Tuning a nanobody against a Eubacteriales dUTPase

The target is a dUTPase from Eubacteriales: MYHIAKLYQNEEKRLASSGEEIFSRQFFDKALLNFMSQLGMLYQTLSRKANRKELMGAYVNGFKGILTIGVALHCQEDISEPEIGSDRPLSEQVFFELYEKCNVLTYTLKDSAFYSLFSSYLALGKMLGLNFDDISYVYYEEKD

The starting nanobody, numbered sequentially along its chain: EVQLVESGGGLVQAGGSLRLSCVASGITIEDNFVAWYRQPPGNERDWVATIRSSTPYYADSVKGRFTVSRDNAKNTLYLQMNSLEPEDTATYYCWDVFRKIWGQGTLVTVSS

The two are predicted to dock like this:
Amino acid sequence: MYHIAKLYQNEEKRLASSGEEIFSRQFFDKALLNFMSQLGMLYQTLSRKANRKELMGAYVNGFKGILTIGVALHCQEDISEPEIGSDRPLSEQVFFELYEKCNVLTYTLKDSAFYSLFSSYLALGKMLGLNFDDISYVYYEEKD
Amino acid sequence: EVQLVESGGGLVQAGGSLRLSCVASGITIEDNFVAWYRQPPGNERDWVATIRSSTPYYADSVKGRFTVSRDNAKNTLYLQMNSLEPEDTATYYCWDVFRKIWGQGTLVTVSS
């Protein structure tokens, strides 16, 4: 159990204090492109065999990004716990599938499409050997 | 005042056709993300079709049978539904997810 409601509440609070109009197509497009950029940075961190701290930091940046997308889509109001996707050997295909799900999300915007993306991102964290309690701790410890 | 008003629903036999319209006021469909959704009786809302810029996208269940289009001058989104099946029976909505704006919907009933 990821305590997703608390994470969404924290992210929603941060976004509200920014003064940005967050319930718009423009904000959603920006948030999604930022997340896609963070996926690339996470892959680069893995590809250059960075230490566990750098890997965790890159993963948490993407985690913040996906929570931002969820807030923009009002997913925190449904209080649905994402199912962690299937654990499998890590490969570049996992990243290609994540990018495909990002692209699908640009035109469906259905909650299930977002939860499919989120579920796959959580599965990636498990494939990387990242402990979910530590992910949550780093999320709350990191500023902005 | 922001409104989305769906119309064109009705009772039709399997294999038939209907054309739905969604007229927007208070927002511009082109500048916002408004798409077609449907809610079958007793089920959750499902995405049906989106047109983004000039590119249409469809749920697998409706590909080849439905056509989405937009008339920017009339601020109207259309859904042409052909070869209707009983499984297409639903209330159809145009919906702006970001602003949580949807209308009353238009009921489509497909009889066998």

Nothing here has been tested at the bench, so every structure and every change in binding is a computed prediction.

What do p.Val97Asn and p.Phe98Leu do to the binder's CDR3 loop? Val97 rests on the target's Leu109, while Phe98 nestles among target residues Phe23, Ser24, Arg25, Phe28, Leu73 and Leu109 and hydrogen-bonds to His74 through its backbone. Predicted affinity is far lower, and the variant cannot be placed reliably. Leucine may be too small to replace the ring, though the polar Asn97 could share the blame.

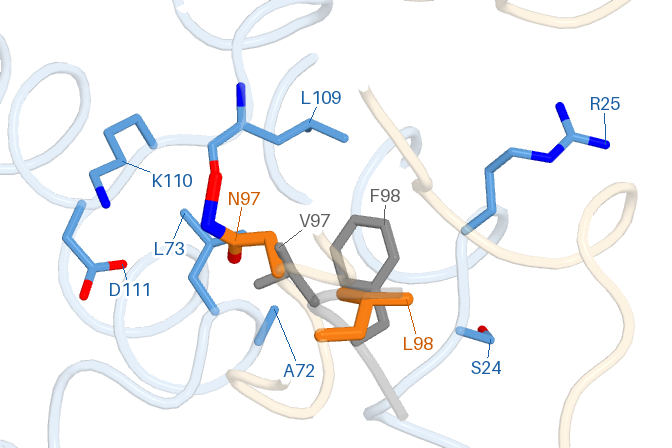
The p.Phe98Leu and p.Val97Asn swaps near target Arg25, Leu73 and Leu109, with old side chains gray, new ones orange and target residues blue. Only one of the repeated predictions is pictured each time, with dashes for its possible hydrogen bonds; a bond that most other predictions lack is treated as absent in the text.

How about p.Phe33Val with p.Phe98Gln? Phe33, in CDR1, lies against the target's Arg25, Tyr107 and Leu109, the first and last of which Phe98 also touches. The calculation strongly disfavors the pair and finds no dependable binding position. Removing both rings, and offering a polar amide to a largely greasy patch, probably costs too much packing.

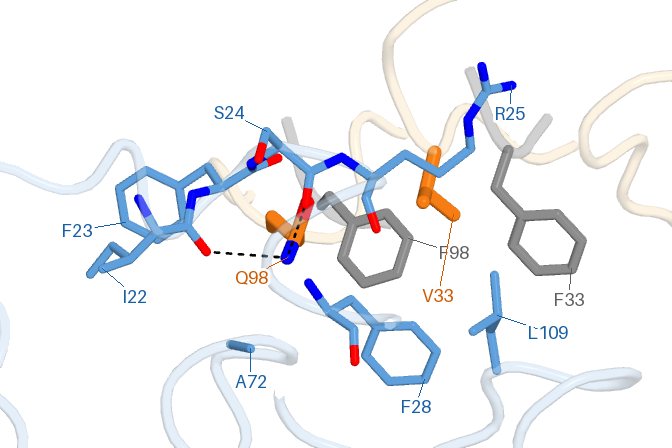
The p.Phe98Gln and p.Phe33Val swaps beside target Phe23, Arg25, Phe28 and Leu109.

What happens with p.Phe33Leu and p.Val97Gln, at two positions that both touch the target's Leu109? This variant ranks better and becomes the running best. Leu33 gives up target Tyr107 but keeps Arg25 and Leu109. Gln97 still leans on Leu109 and adds a hydrogen bond to the target's Leu73 backbone. That bond may help, though either swap could account for the gain.

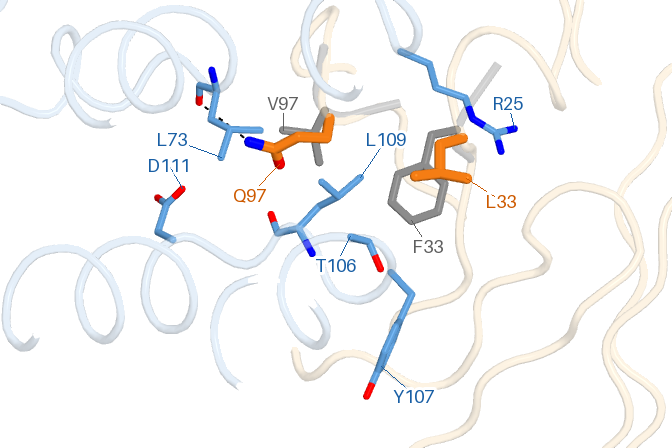
The p.Val97Gln and p.Phe33Leu swaps with target Arg25, Leu73 and Leu109.

Next, how do p.Leu33Phe and p.Ser53Thr fare? Leu33 sits against target Arg25 and Leu109, and Ser53, in CDR2, has no lasting contact. The result is expected to be a much weaker binder. Phe33 keeps those partners and reaches target Phe28, while Thr53 just grazes Arg25. The binder's Tyr37 and Lys100 gain hydrogen bonds to the target backbone, but Gln97 loses its own. The ring may be nudging its neighbors, although these contacts hardly explain so large a drop.

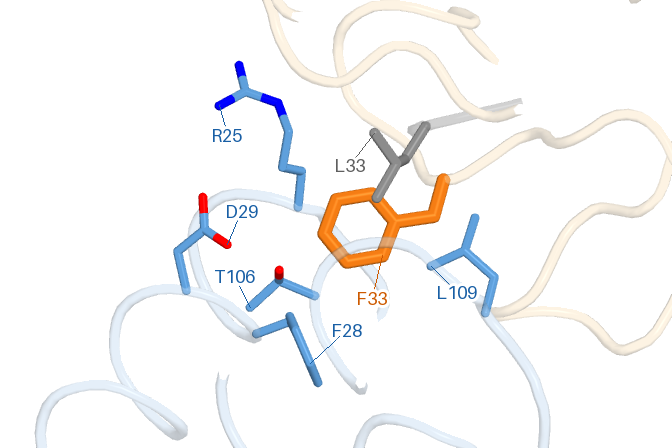
The p.Leu33Phe swap amid target Arg25, Phe28 and Leu109.

Where do p.Asn32Gln and p.Gln97Gly lead? Asn32, in CDR1, holds nothing steadily, whereas Gln97 bonds to the target's Leu73 backbone and touches Leu109. Predicted affinity is higher, and both swaps join the running best. Gly97 only brushes its former partners, but Gln32 meets target Ser24 and hydrogen-bonds to the Arg25 backbone. The binder's Asp31 also gains a backbone bond to Arg25. Glutamine's extra reach plausibly anchors CDR1, and glycine may let CDR3 settle more easily.

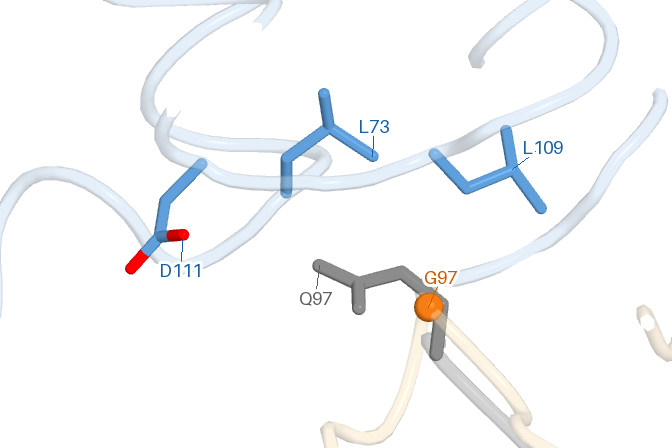
The p.Gln97Gly swap near target Leu73, Leu109 and Asp111.

What follows from p.Tyr57Trp and p.Lys100Tyr? Tyr57, in CDR2, lies against the target's Tyr107. Lys100, in CDR3, touches target His74 and forms a salt bridge with Asp111. This step ranks far worse, with no trustworthy arrangement of the complex. Tyrosine cannot supply lysine's positive charge, which is one likely cost, and the larger ring at 57 may be another.

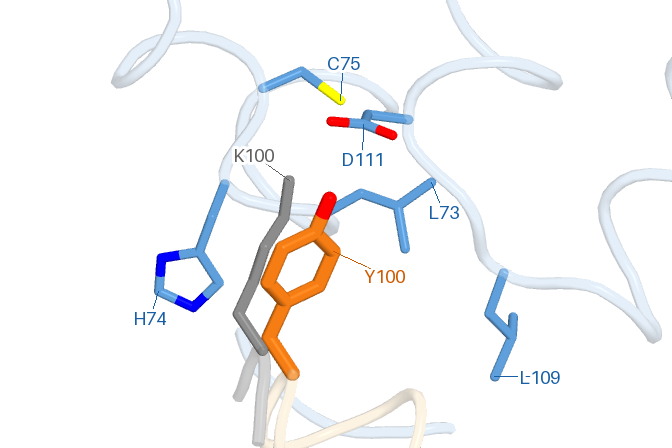
The p.Lys100Tyr swap, overlaid on the earlier pose, near target His74 and Asp111.

And p.Thr28Asn with p.Asp31Thr, both in CDR1? Thr28 has no regular partner, and Asp31 uses its backbone to bond with target Arg25. The calculation favors this pair, making it the running best. Asn28 stays out of steady contact, while the Thr31 backbone bonds to both Arg25 and Gln26 of the target. Threonine's branched side chain may hold the loop in a more suitable shape, but an indirect contribution from Asn28 cannot be excluded.

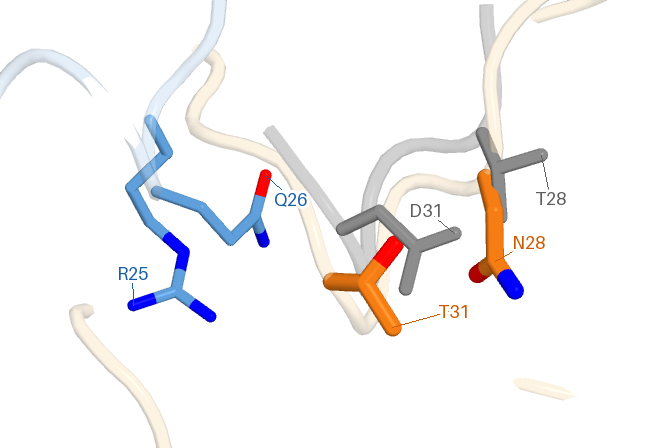
The p.Asp31Thr and p.Thr28Asn swaps with target Arg25 and Gln26.

What if p.Tyr57Trp comes with p.Phe98Val? Tyr57 touches target Tyr107, and Phe98 fills the patch around Phe23, Phe28 and Leu73. A much weaker binder is expected. Trp57 still meets Tyr107, but Val98 retains only its packing with Phe23 and its backbone bond to His74. The binder's Gln32 also loses a bond it had been making to target Gln26, while its Arg45 gains one to Lys110. The vacated space at 98 looks like the main cost.

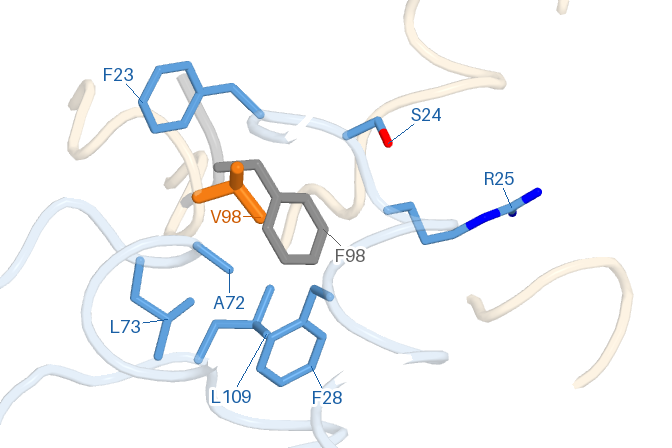
The p.Phe98Val swap among target Phe23, Arg25, Phe28, Leu73 and Leu109.

How does the interface respond to p.Thr50Leu and p.Trp95Tyr? Thr50, in CDR2, both touches the target's Tyr107 and hydrogen-bonds to its backbone, while Trp95 skims Thr108 and Leu109. Predicted affinity is much lower. Leu50 contacts Tyr107 and Leu109 but has no hydroxyl for the bond, Tyr95 merely skims Leu109, and the binder's Arg52 stops resting on target Thr106. Extra grease seems a poor trade for that hydrogen bond, though Trp95 may matter too.

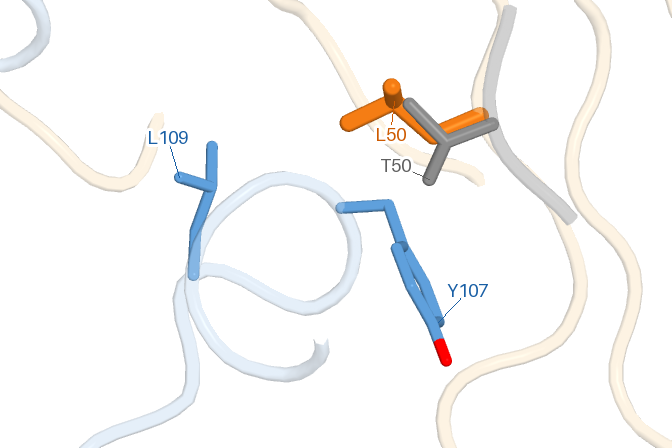
The p.Thr50Leu swap beside target Tyr107 and Leu109.

What comes of p.Gln32Tyr and p.Leu33Phe? Gln32 hydrogen-bonds to target Gln26 and the Arg25 backbone, and Leu33 lies against Arg25 and Leu109. The pair is heavily disfavored by the calculation. Tyr32 rests on Ser24 without either bond, and Phe33 leaves Arg25 to lie along Tyr107, Thr108 and Leu109. The binder's Arg99 also loses a bond to the target's Phe23 backbone. Together, the rings appear to loosen the hold around Arg25.

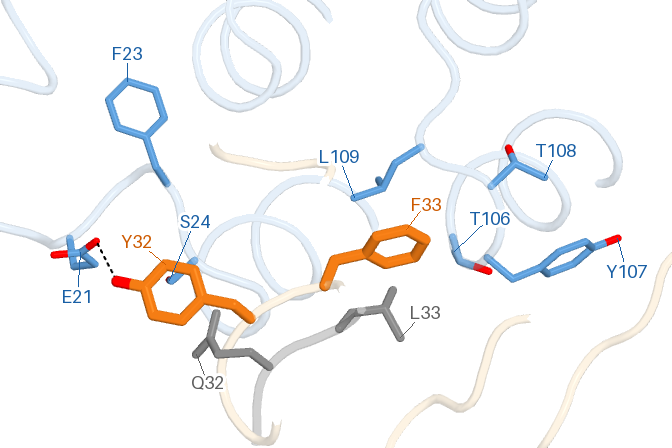
The p.Leu33Phe and p.Gln32Tyr swaps near target Ser24, Tyr107, Thr108 and Leu109.

How do p.Thr50Ser and p.Gly97Tyr compare with the running best? Thr50 touches and bonds to target Tyr107, and Gly97 scarcely reaches Leu109. They rank far worse. Ser50 keeps the bond but loses the packing. Tyr97 spreads over target Leu73, Leu109 and Lys110 and bonds to Asp111, yet CDR1's bonds rearrange: Thr31 loses Gln26, and Gln32 loses the Arg25 backbone. Bulk at 97 may shift the binder, offsetting its new contacts.

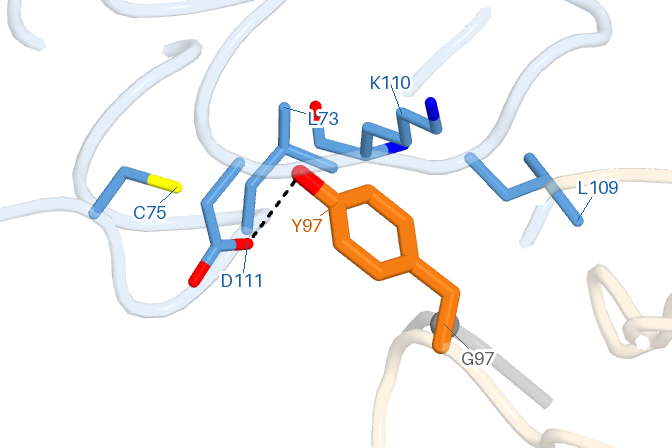
The p.Gly97Tyr swap with target Leu73, Leu109, Lys110 and Asp111.

What about p.Gln32Ser and p.Gly97Ala? Gln32 bonds to target Arg25 and Gln26, while Gly97 sits lightly by Leu109. Here predicted affinity is lower. Ala97 does settle against Leu109, but Ser32 only grazes Arg25, and the bonds from binder Thr31 to target Gln26 and from binder Arg99 to target Phe23 disappear. Serine is probably too short to do glutamine's job.

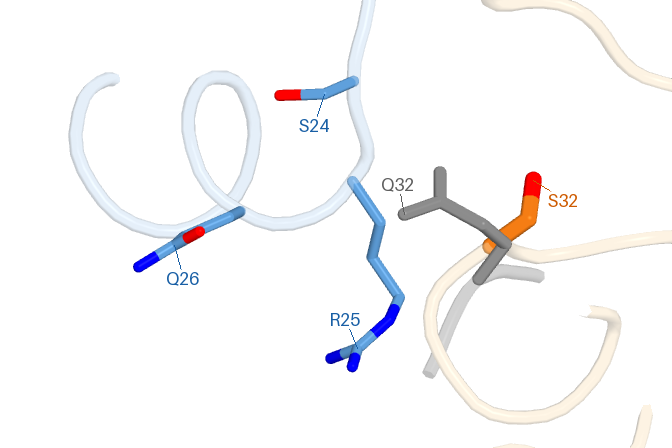
The p.Gln32Ser swap near target Ser24, Arg25 and Gln26.

Consider p.Leu33Phe with p.Arg52Phe: what changes? Leu33 touches target Arg25 and Leu109. Arg52, in CDR2, forms a salt bridge with target Asp29, rests on Thr106 and bonds to its backbone, but lies near the like-charged Arg25. The variant is expected to bind far more weakly. Phe52 meets Arg25, Thr106 and Tyr107 without any polar links, and Phe33 moves along Tyr107, Thr108 and Leu109. The binder's Trp47 lets go of Tyr107, and Thr50 stops packing against it. Arginine's bonds may well outweigh the nearby repulsion.

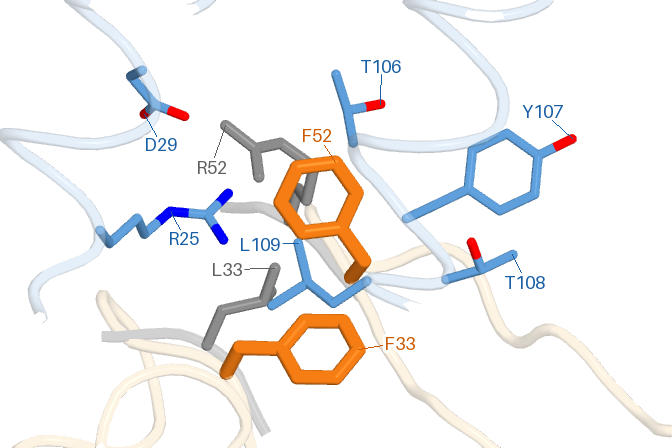
The p.Arg52Phe and p.Leu33Phe swaps around target Arg25, Asp29, Thr106 and Tyr107.

What is the effect of p.Leu33Lys and p.Phe98Leu, whose old side chains both touch target Arg25 and Leu109? The calculation disfavors them strongly and leaves the binder's placement uncertain. Lysine would bring positive charge close to Arg25, and leucine would cover less of the hydrophobic patch, so either could be responsible.

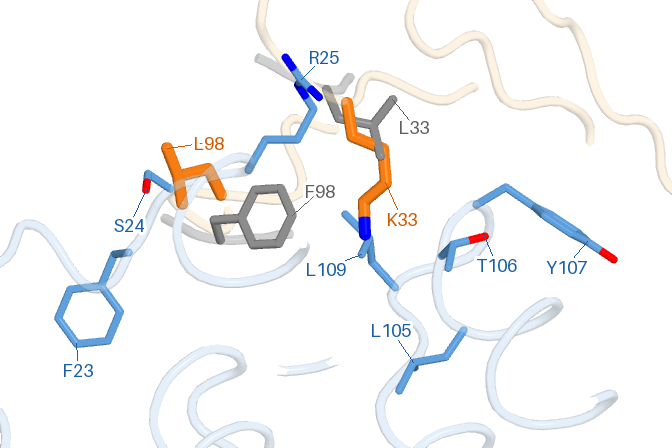
The p.Phe98Leu and p.Leu33Lys swaps, overlaid on the earlier pose, near target Phe23, Arg25 and Leu109.

How would p.Thr50Tyr and p.Lys100Asn do? Thr50 holds target Tyr107, while Lys100 pairs with Asp111, touches His74 and bonds to the Leu73 backbone. This combination ranks much worse, and no reliable complex emerges. Tyrosine is probably too large for threonine's place, and asparagine lacks lysine's charge and length.

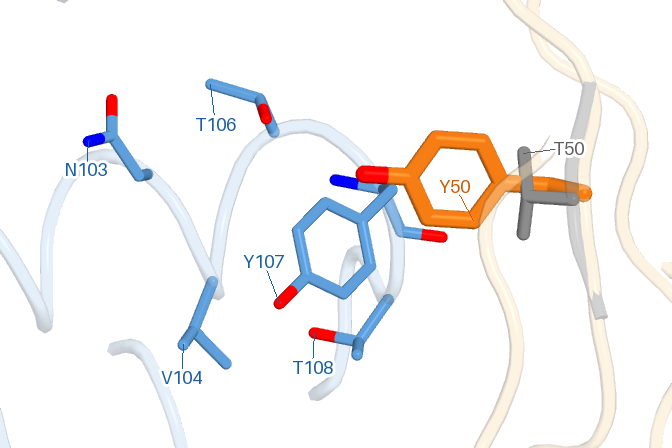
The p.Thr50Tyr swap, overlaid on the earlier pose, near target Thr106, Tyr107 and Thr108.

What do p.Thr31Tyr and p.Thr50Met bring? The Thr31 backbone bonds to target Arg25 and Gln26, and Thr50 to the backbone of Tyr107. Predicted affinity is far lower, with the docking left unresolved. Methionine removes the hydroxyl at 50, and tyrosine might disturb the shape of CDR1, but their effects cannot be separated.

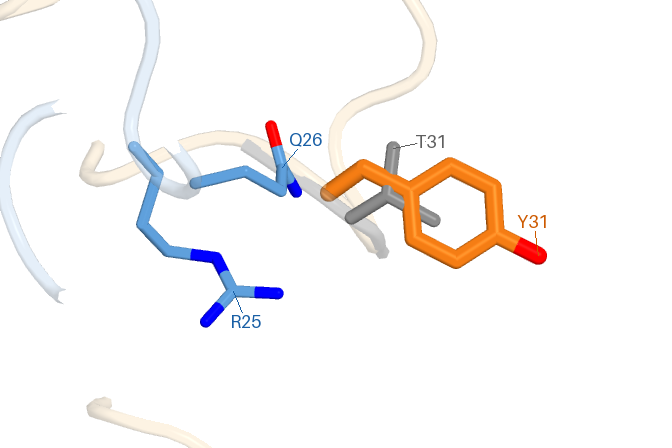
The p.Thr31Tyr swap, overlaid on the earlier pose, beside target Arg25 and Gln26.

And how do p.Tyr57Arg and p.Lys100Gly turn out? Tyr57 lies against target Tyr107, and Lys100 engages Leu73, His74 and Asp111. The expectation is a much weaker binder, for which the model offers no convincing placement. Losing an aromatic contact and a salt bridge at once is the likely reason.

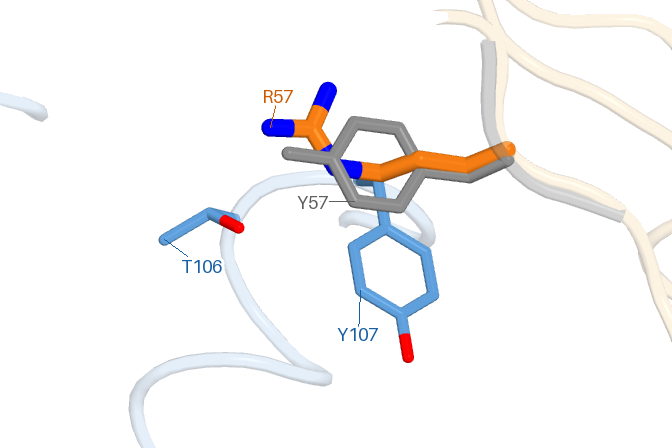
The p.Tyr57Arg swap, overlaid on the earlier pose, near target Thr106 and Tyr107.

The best design overall carries p.Thr28Asn, p.Asp31Thr, p.Asn32Gln, p.Phe33Leu and p.Val97Gly. It ranks far better than the start, and its interface is predicted with confidence: EVQLVESGGGLVQAGGSLRLSCVASGINIETQLVAWYRQPPGNERDWVATIRSSTPYYADSVKGRFTVSRDNAKNTLYLQMNSLEPEDTATYYCWDGFRKIWGQGTLVTVSS

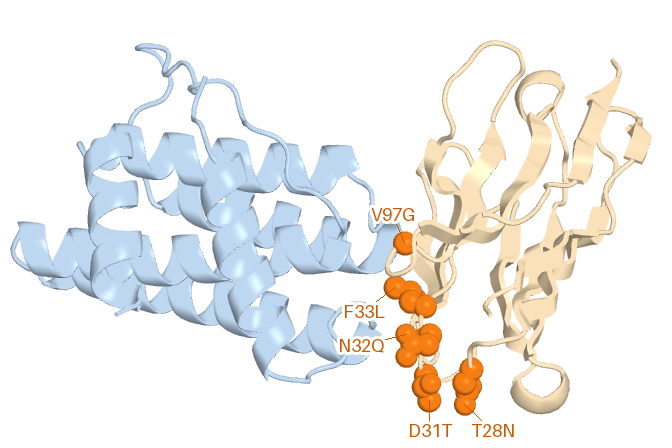
The final complex, with the target pale blue, the binder pale orange and side chains that differ from the start as orange spheres.

For this target, the predictions favor an aromatic ring at binder position 98, filling the patch around target Phe23, Phe28, Leu73 and Leu109. Beside it, they favor glycine at 97 and a long, positive side chain at 100 to reach Asp111. In CDR1, Thr31 and Gln32 supply hydrogen bonds to target Arg25 and Gln26, while a medium-sized hydrophobic residue, Leu33, lies against Arg25 and Leu109.

The target's stretch from Thr106 to Thr108 calls for packing combined with bonds to its backbone. The binder's framework Tyr37 and Trp47 serve there, along with the small, hydroxyl-bearing Thr50, the aromatic Tyr57, and Arg52, which also pairs with target Asp29.

Because the swaps came in pairs, each single preference remains an inference. Still, the calculations argue against shrinking Phe98, removing the charge at 52 or 100, replacing Thr50, or putting rings at 31, 32, 33 or 97, even where they add contacts.